The binder covers a surface of the target where helices, strand edges and loops meet, mixing charged side chains with aromatic and greasy ones. The target is a 4'-phosphopantetheinyl transferase domain-containing protein from Oscillospiraceae, possibly just one domain of it. All structures and changes in binding here come from computer prediction, with nothing measured at the bench.

The target sequence is: MARGHTPLPLGQVAEEHNPGQPVRELRRYIEMVYITSLPPGEPRRREHYAGWALLRYGLVKLGFCGPGETVEEIMDRALKGAHGKPYLPGGPHFSIAHSRGLIACAIEDVPAGLDIERVREFSPAMREKICTPGELSLTAGDSRLLTQLWTCKESHMKLTGRGLSQGLHETEFSSLGGRPQRTNESGVCFYSIPIERAGQEFWLTLCSGGTVKFRTEWTDYNIL

The starting design, a three-helix minibinder of 92 residues, is: MSFFSDMSDEELAKFARAVAKDLKEDPDQFDIETSSESTLIFWLDFLSATFKAYKRLKEKGLVSEEEVEEFGERAIKIMEDMKKELEKIKKE

Predicted structure:
Amino acid sequence: MARGHTPLPLGQVAEEHNPGQPVRELRRYIEMVYITSLPPGEPRRREHYAGWALLRYGLVKLGFCGPGETVEEIMDRALKGAHGKPYLPGGPHFSIAHSRGLIACAIEDVPAGLDIERVREFSPAMREKICTPGELSLTAGDSRLLTQLWTCKESHMKLTGRGLSQGLHETEFSSLGGRPQRTNESGVCFYSIPIERAGQEFWLTLCSGGTVKFRTEWTDYNIL
Amino acid sequence: MSFFSDMSDEELAKFARAVAKDLKEDPDQFDIETSSESTLIFWLDFLSATFKAYKRLKEKGLVSEEEVEEFGERAIKIMEDMKKELEKIKKE
Repeated sequence: MARGHTPLPLGQVAEEHNPGQPVRELRRYIEMVYITSLPPGEPRRREHYAGWALLRYGLVKLGFCGPGETVEEIMDRALKGAHGKPYLPGGPHFSIAHSRGLIACAIEDVPAGLDIERVREFSPAMREKICTPGELSLTAGDSRLLTQLWTCKESHMKLTGRGLSQGLHETEFSSLGGRPQRTNESGVCFYSIPIERAGQEFWLTLCSGGTVKFRTEWTDYNIL
Repeated sequence: MSFFSDMSDEELAKFARAVAKDLKEDPDQFDIETSSESTLIFWLDFLSATFKAYKRLKEKGLVSEEEVEEFGERAIKIMEDMKKELEKIKKE
């Protein structure tokens, strides 16, 4: 602890010996979404820092860095993709989301996109842009389902890192309210949970580059 | 890929007017202070693209100068508020 920022060995193994893939069988699979919330009255810029602090917490807990590596050191070594998605070279995949004082960070062995949104109304024009015709019917008059759908579309855009250049209808969903179910095949999976906080409803949605065990852990903000 | 690549000019004019009506009736629909960074970026780009479309349609005589000015005043204010919020999110 006292020696600071010397990186610990990552939980991933970069060995050249893979003839039977014994390294992959010994590798720990990393599938965790860490969640925290800001104390009341904290300014919004704290959400940004809290997201990185939560990433650090998860990286330490999962063995990707030592407890002496600071949030600032992790932020400094992060790079950005073409559409601003941050990543750690050689590190695990991660995605950070925050909304209205809720913060979450997914850390996975596969690409991940994470989104949090407060249940809200969308204008008719926005609904028509977000939804396929089937999705308009599926979400008709239901702001909770439409918000969940939006988090599915957003989490996918965050996973790919393509932003606006990705079409909103590249994914299409046939069932919402519980775990999102798609009408079309893709290499990605979706997981959602509702969260109630301070009298407001939110959706937390993970888009994952493979089938994962969707696991969440609430973390006390004060230990970050 | 453009938001509007599959629309005729007439279809685009009808859609742009619908967006203008939505902004007039509910200027707070974006939940700017509570939306995620990626959501703000998406809707900022959407409004910017709609404004560019409005200006092109005016040049073609399909919408009036007054319509473009009215949409522009609302959209620019909303986009500026989104940019300010994005700056807050990105500051440590």

Each step mutates the template, meaning the best design so far, and is judged against it.

Binder F46, in the second helix, rests against the target's K129. Does F46Q help or hurt predicted binding? It hurts, and the variant has no reliable docked position. Lysine has a long hydrocarbon stem beneath its charge, and an aromatic ring probably covers that stem better than a polar amide does. F46 stays.

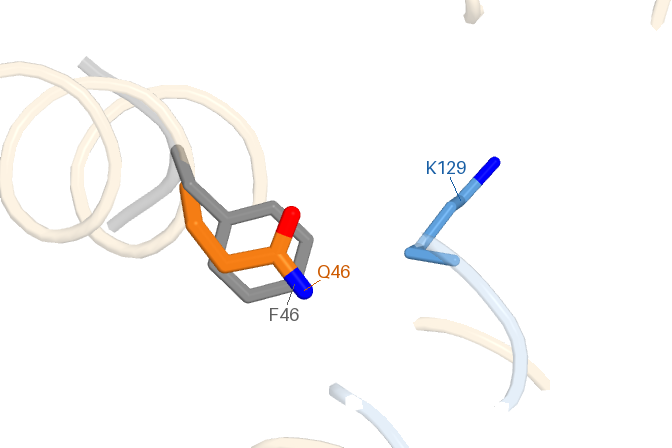
F46Q beside target K129, with the old side chain in gray, the new one in orange and the target in blue. In every panel, a dashed line is a polar contact in that particular model; a bond that most other predictions lack is treated as absent in the text.

Binder Q29, in the loop between the first two helices, hydrogen bonds to the target's R120 and S123 and touches its M126. Does Q29F disrupt the modelled association? No, it is about the same. The ring lies against target F122 and M126, but both hydrogen bonds go. New packing may roughly offset the lost polar contacts, and the template keeps Q29.

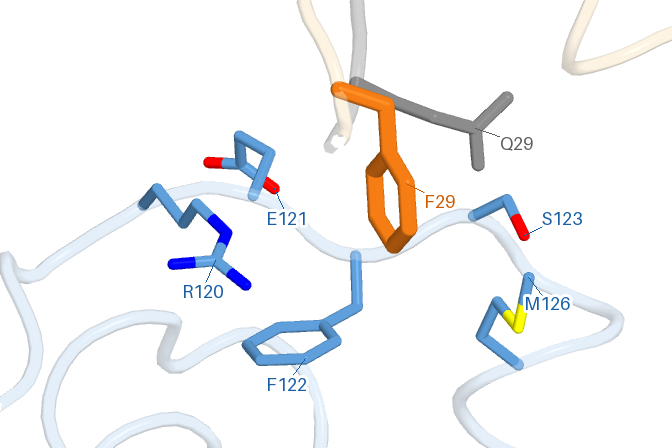
Q29F with target R120, F122, S123 and M126.

Binder F4, near the N-terminus, only grazes target K129. Is the F4Y variant predicted to be at least as good as the template? Yes, it matches it, though without replacing it. Tyrosine brushes K129 just as lightly, so the added hydroxyl seems to have little to work with.

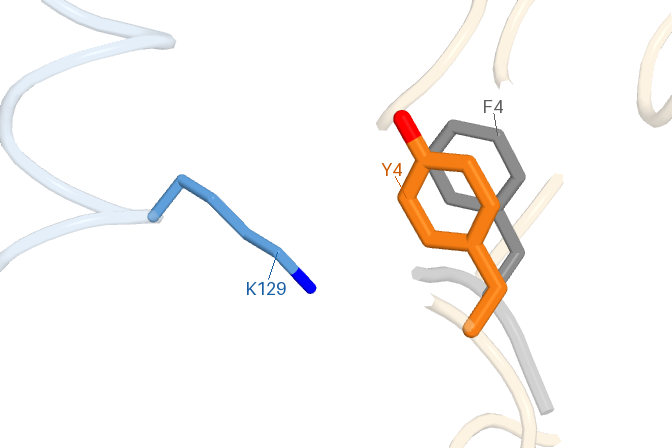
F4Y near target K129.

Binder F30, in the connecting loop, leans on target M126. Could F30M boost binding? No, predicted binding stays level. Methionine finds no lasting partner on the target, which suggests that the ring's contact is dispensable. The template is unchanged.

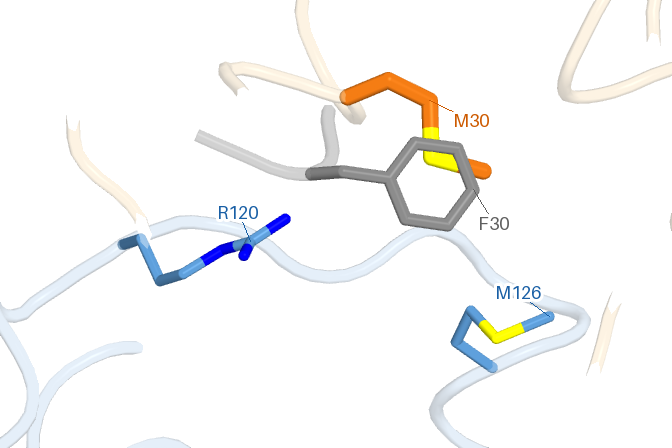
F30M with target R120 and M126.

Binder F3 touches target L164 and hydrogen bonds through its backbone to target K129. Is F3N positive, negative or neutral for predicted affinity? Positive, most likely. Asparagine hydrogen bonds to the backbone of target S165, while binder D22 gains a salt bridge to K129 and binder F46 reaches L164. A small polar residue may suit this loop and let its neighbors settle differently. F3N enters the template.

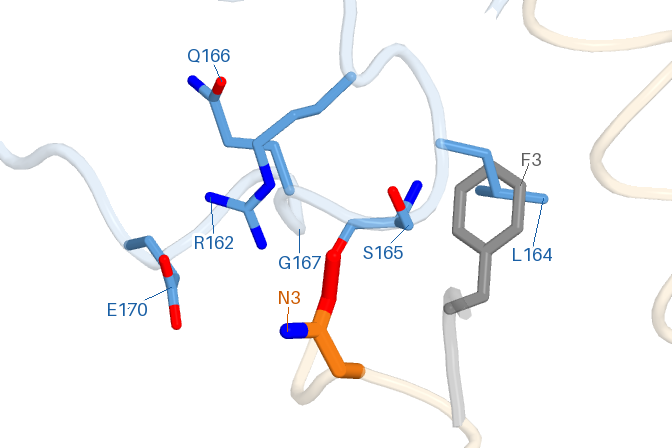
F3N beside the target stretch that includes L164, S165, Q166 and G167.

Binder N3 now bonds to target S165, and binder E37, in the second helix, lies against target H98 and hydrogen bonds to it. Do N3S and E37K together help or hurt? They hurt predicted binding badly, leaving no trustworthy pose. Serine may be too short for the asparagine's bond, and lysine reverses the charge beside H98. Either could be responsible, and neither is kept.

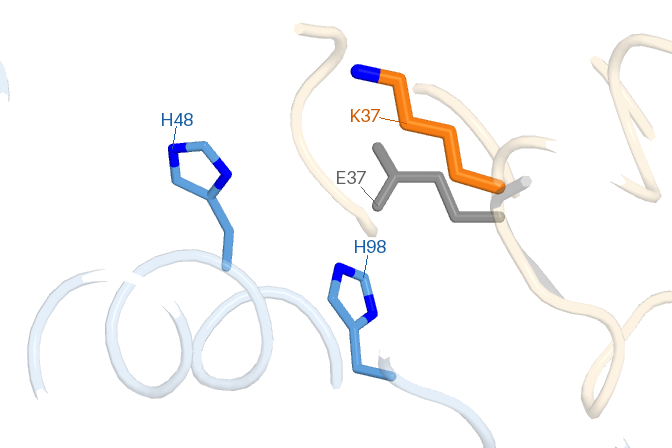
E37K with target H48 and H98.

Binder S36, just before the second helix, hydrogen bonds to target E117. Does S36T disrupt the predicted association? Yes, severely, and the binder no longer docks convincingly. Threonine keeps the hydroxyl and adds only a methyl group, so the likely problem is a lack of room against the target's strands. Serine stays.

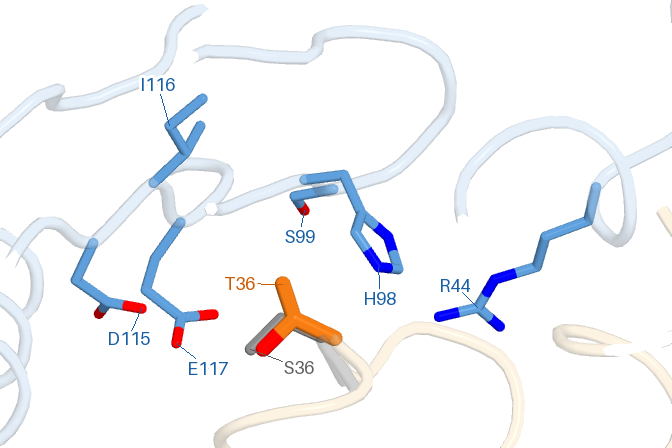
S36T among target H98, S99, D115 and E117.

Binder S36 bonds to target E117, while binder I89, in the third helix, sits against target R44. Does a variant with S36H and I89Q measure up to the template? No, it is predicted to fall far short, with no dependable pose. Histidine could crowd the same small space, and glutamine gives up a hydrophobic contact with the arginine's stem. The two effects cannot be separated here, and both mutations are dropped.

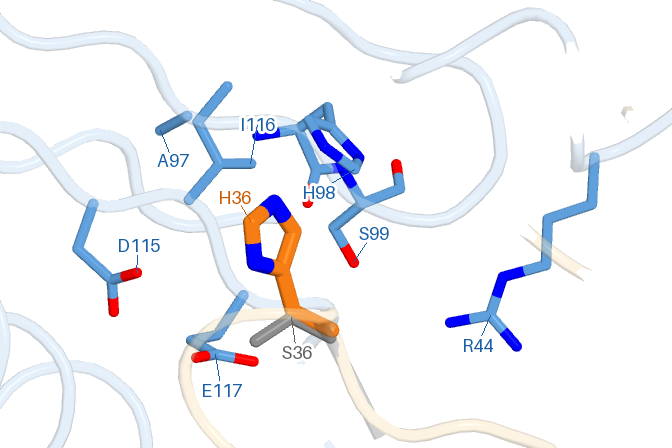
S36H with target R44, H98, S99, D115 and E117.

Could S36K, which replaces that same serine bond to target E117, boost binding? No, the prediction is for weaker binding. Lysine does form salt bridges with target D115, E117 and E154, but the binder shifts, and its Q29 and F30 lose touch with target M126. The charge suits this acidic patch, yet fitting a larger residue seems to cost too much elsewhere. The template keeps S36.

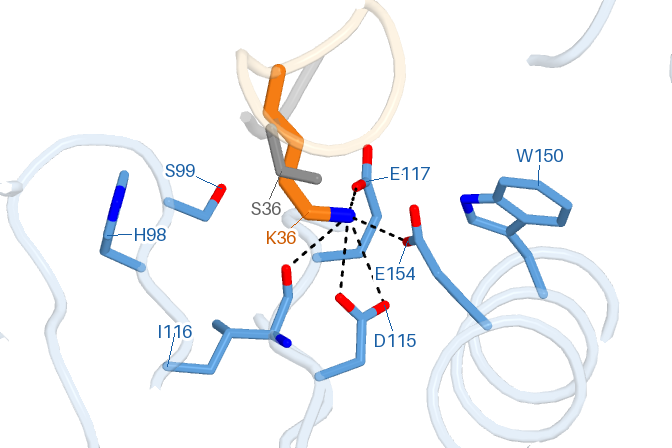
S36K with target D115, I116, E117 and E154.

Binder N3 hydrogen bonds to the backbone of target S165. How does N3L rate for predicted affinity? Negative, most likely. Leucine cannot make that side-chain bond and rests on target K129 instead, while binder W43 loses its own contact there. Along with the original phenylalanine, this suggests that a greasy side chain suits the position less well than asparagine, which stays.

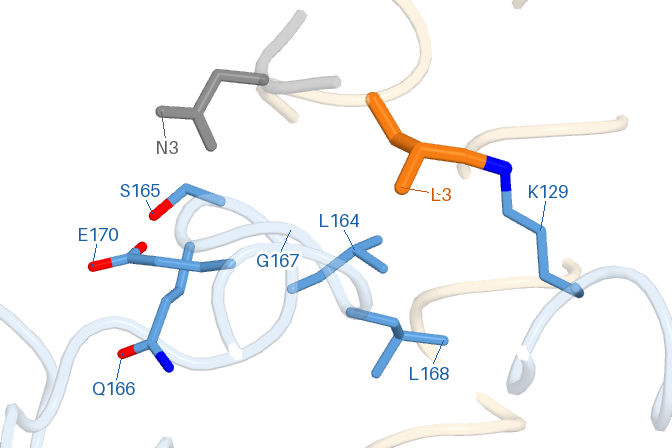
N3L with target K129, L164 and S165.

Binder T39, in the second helix, hydrogen bonds to target E117 and W150 and packs against the latter, and binder N3 still bonds to target S165. Does combining N3F and T39Q help or hurt? Predicted binding suffers heavily, and no credible pose emerges. N3F undoes an earlier gain, but the starting design docks with that phenylalanine, so glutamine may also fit poorly beside W150. Neither is carried forward.

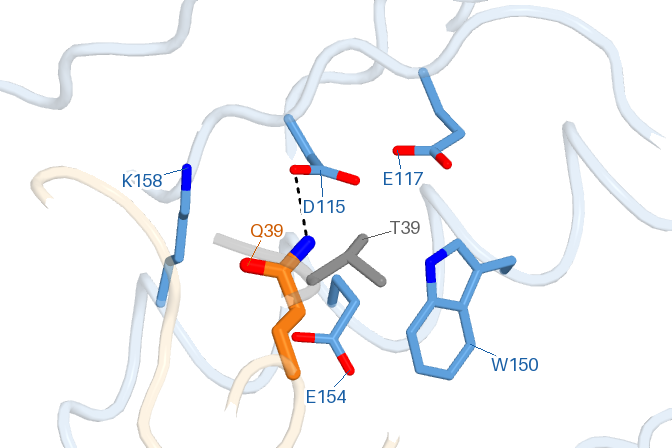
T39Q with target D115, E117, W150 and E154.

Binder T39 has its bonds to target E117 and W150, and binder E92, at the C-terminus, only skims target R45. Do T39M and E92Q disrupt the modelled association? No, they promote it. Methionine packs against target F122 and W150, and glutamine against target H48 and Y49. A flexible, nonpolar side chain plausibly suits the aromatic pair better than a polar one, though the credit cannot be divided between the mutations. Both join the template.

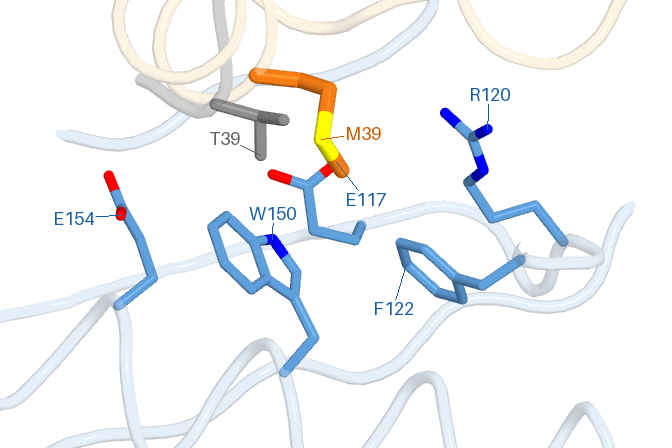
T39M with target E117, R120, F122 and W150.

Binder A18, in the first helix, scarcely reaches target A125, and binder L44, in the second, has no consistent target contact. Does a variant with A18L and L44Y hold its own against the template? Yes, and it is predicted to surpass it. Leucine spreads across target P124, A125 and E128, and nearby binder D22 gains contacts with P124 and A125. The tyrosine still has no regular partner. Filling the gap between helices is the more visible explanation, but neither mutation is tested alone, and both are kept.

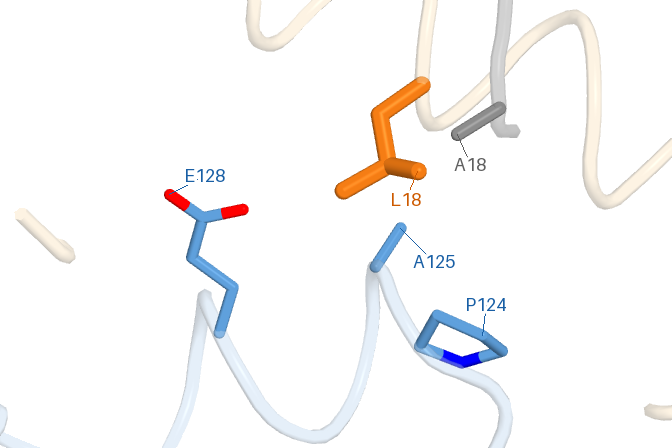
A18L facing target P124, A125 and E128.

Binder S35, in the connecting loop, hydrogen bonds to target R44 through its backbone. Could S35E boost binding? Yes, according to the prediction. Glutamate preserves the backbone bond and adds salt bridges to target R100 and R120, which probably explains the gain. Binder N3 loses its bond to S165, so that bond appears not to be essential. S35E goes into the template.

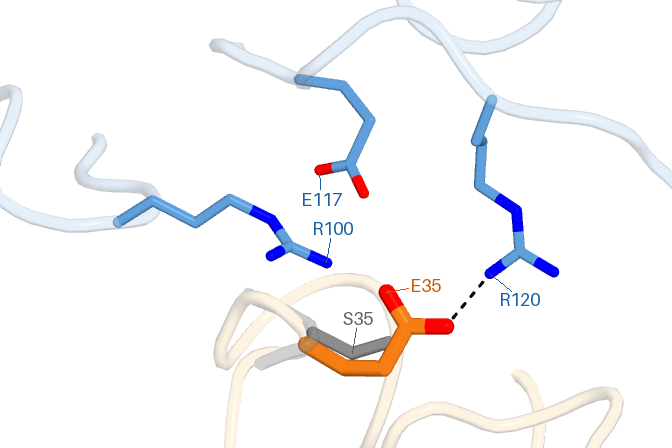
S35E with target R100, E117 and R120.

Binder F42, in the second helix, nestles among target K129, W150, M157, L164 and L168. Is F42I positive, negative or neutral for predicted affinity? Strongly negative, with no convincing pose. Isoleucine is also hydrophobic, but it is smaller and branches close to the backbone, so it probably cannot span the pocket as the ring does. F42 stays.

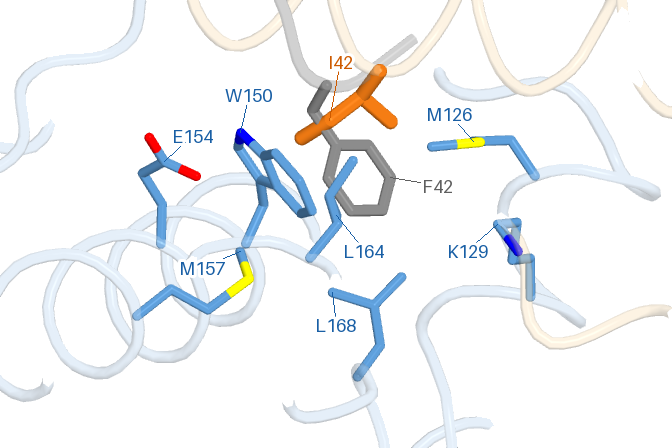
F42I among target K129, W150, M157, L164 and L168.

Binder M7, in the N-terminal loop, makes no sustained contact with the target. Does M7Y help or hurt predicted binding? It hurts. Tyrosine stays clear of the target too, although binder M39 loses contact with target R120, and binder W43 with target W150. The contacts do not show how the mutation causes this, and it is discarded.

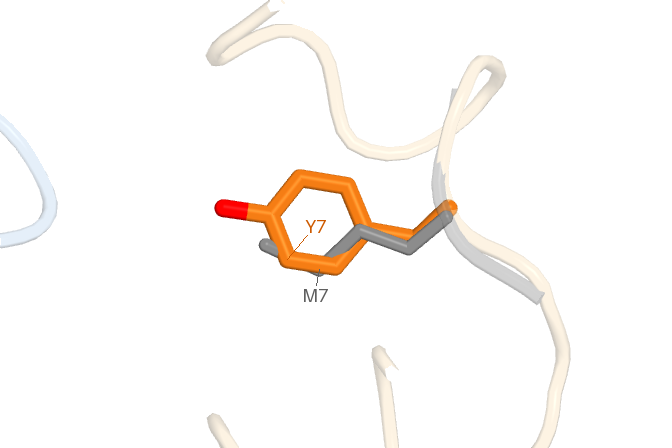
M7Y, with no target residue near enough to draw.

The best design overall carries F3N, A18L, S35E, T39M, L44Y and E92Q. It is predicted to bind far better than the starting design, with a confidently modelled interface.

Its sequence is: MSNFSDMSDEELAKFARLVAKDLKEDPDQFDIETESESMLIFWYDFLSATFKAYKRLKEKGLVSEEEVEEFGERAIKIMEDMKKELEKIKKQ

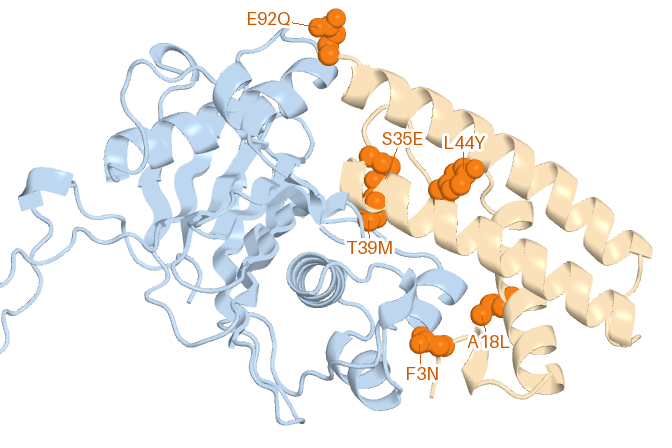
The final complex, with the target in pale blue, the binder in pale orange and the side chains changed from the start as orange spheres.

The predictions favor a hydrophobic face on the binder's second helix. They call for phenylalanine at 42, in the pocket around target W150, M157, L164 and L168, and at 46, over target K129, with the untested W43 packed alongside. Methionine at binder 39, against target F122 and W150, and leucine at 18, against target P124 and A125, also appear favorable, though each arrives with a second mutation.

Around that core, the predictions favor well-fitted polar residues: an acid at binder 35 for target R100 and R120, a small serine at 36 for target E117, and asparagine over a greasy residue at 3. Binder E37 and I89 are sensible to keep, although neither is changed alone, while positions 4, 29 and 30 tolerate the substitutions tried. The things to avoid are extra bulk at 36, even with a complementary charge, the loss of the rings at 42 and 46, and the assumption that a position away from the target, such as 7, is free to change.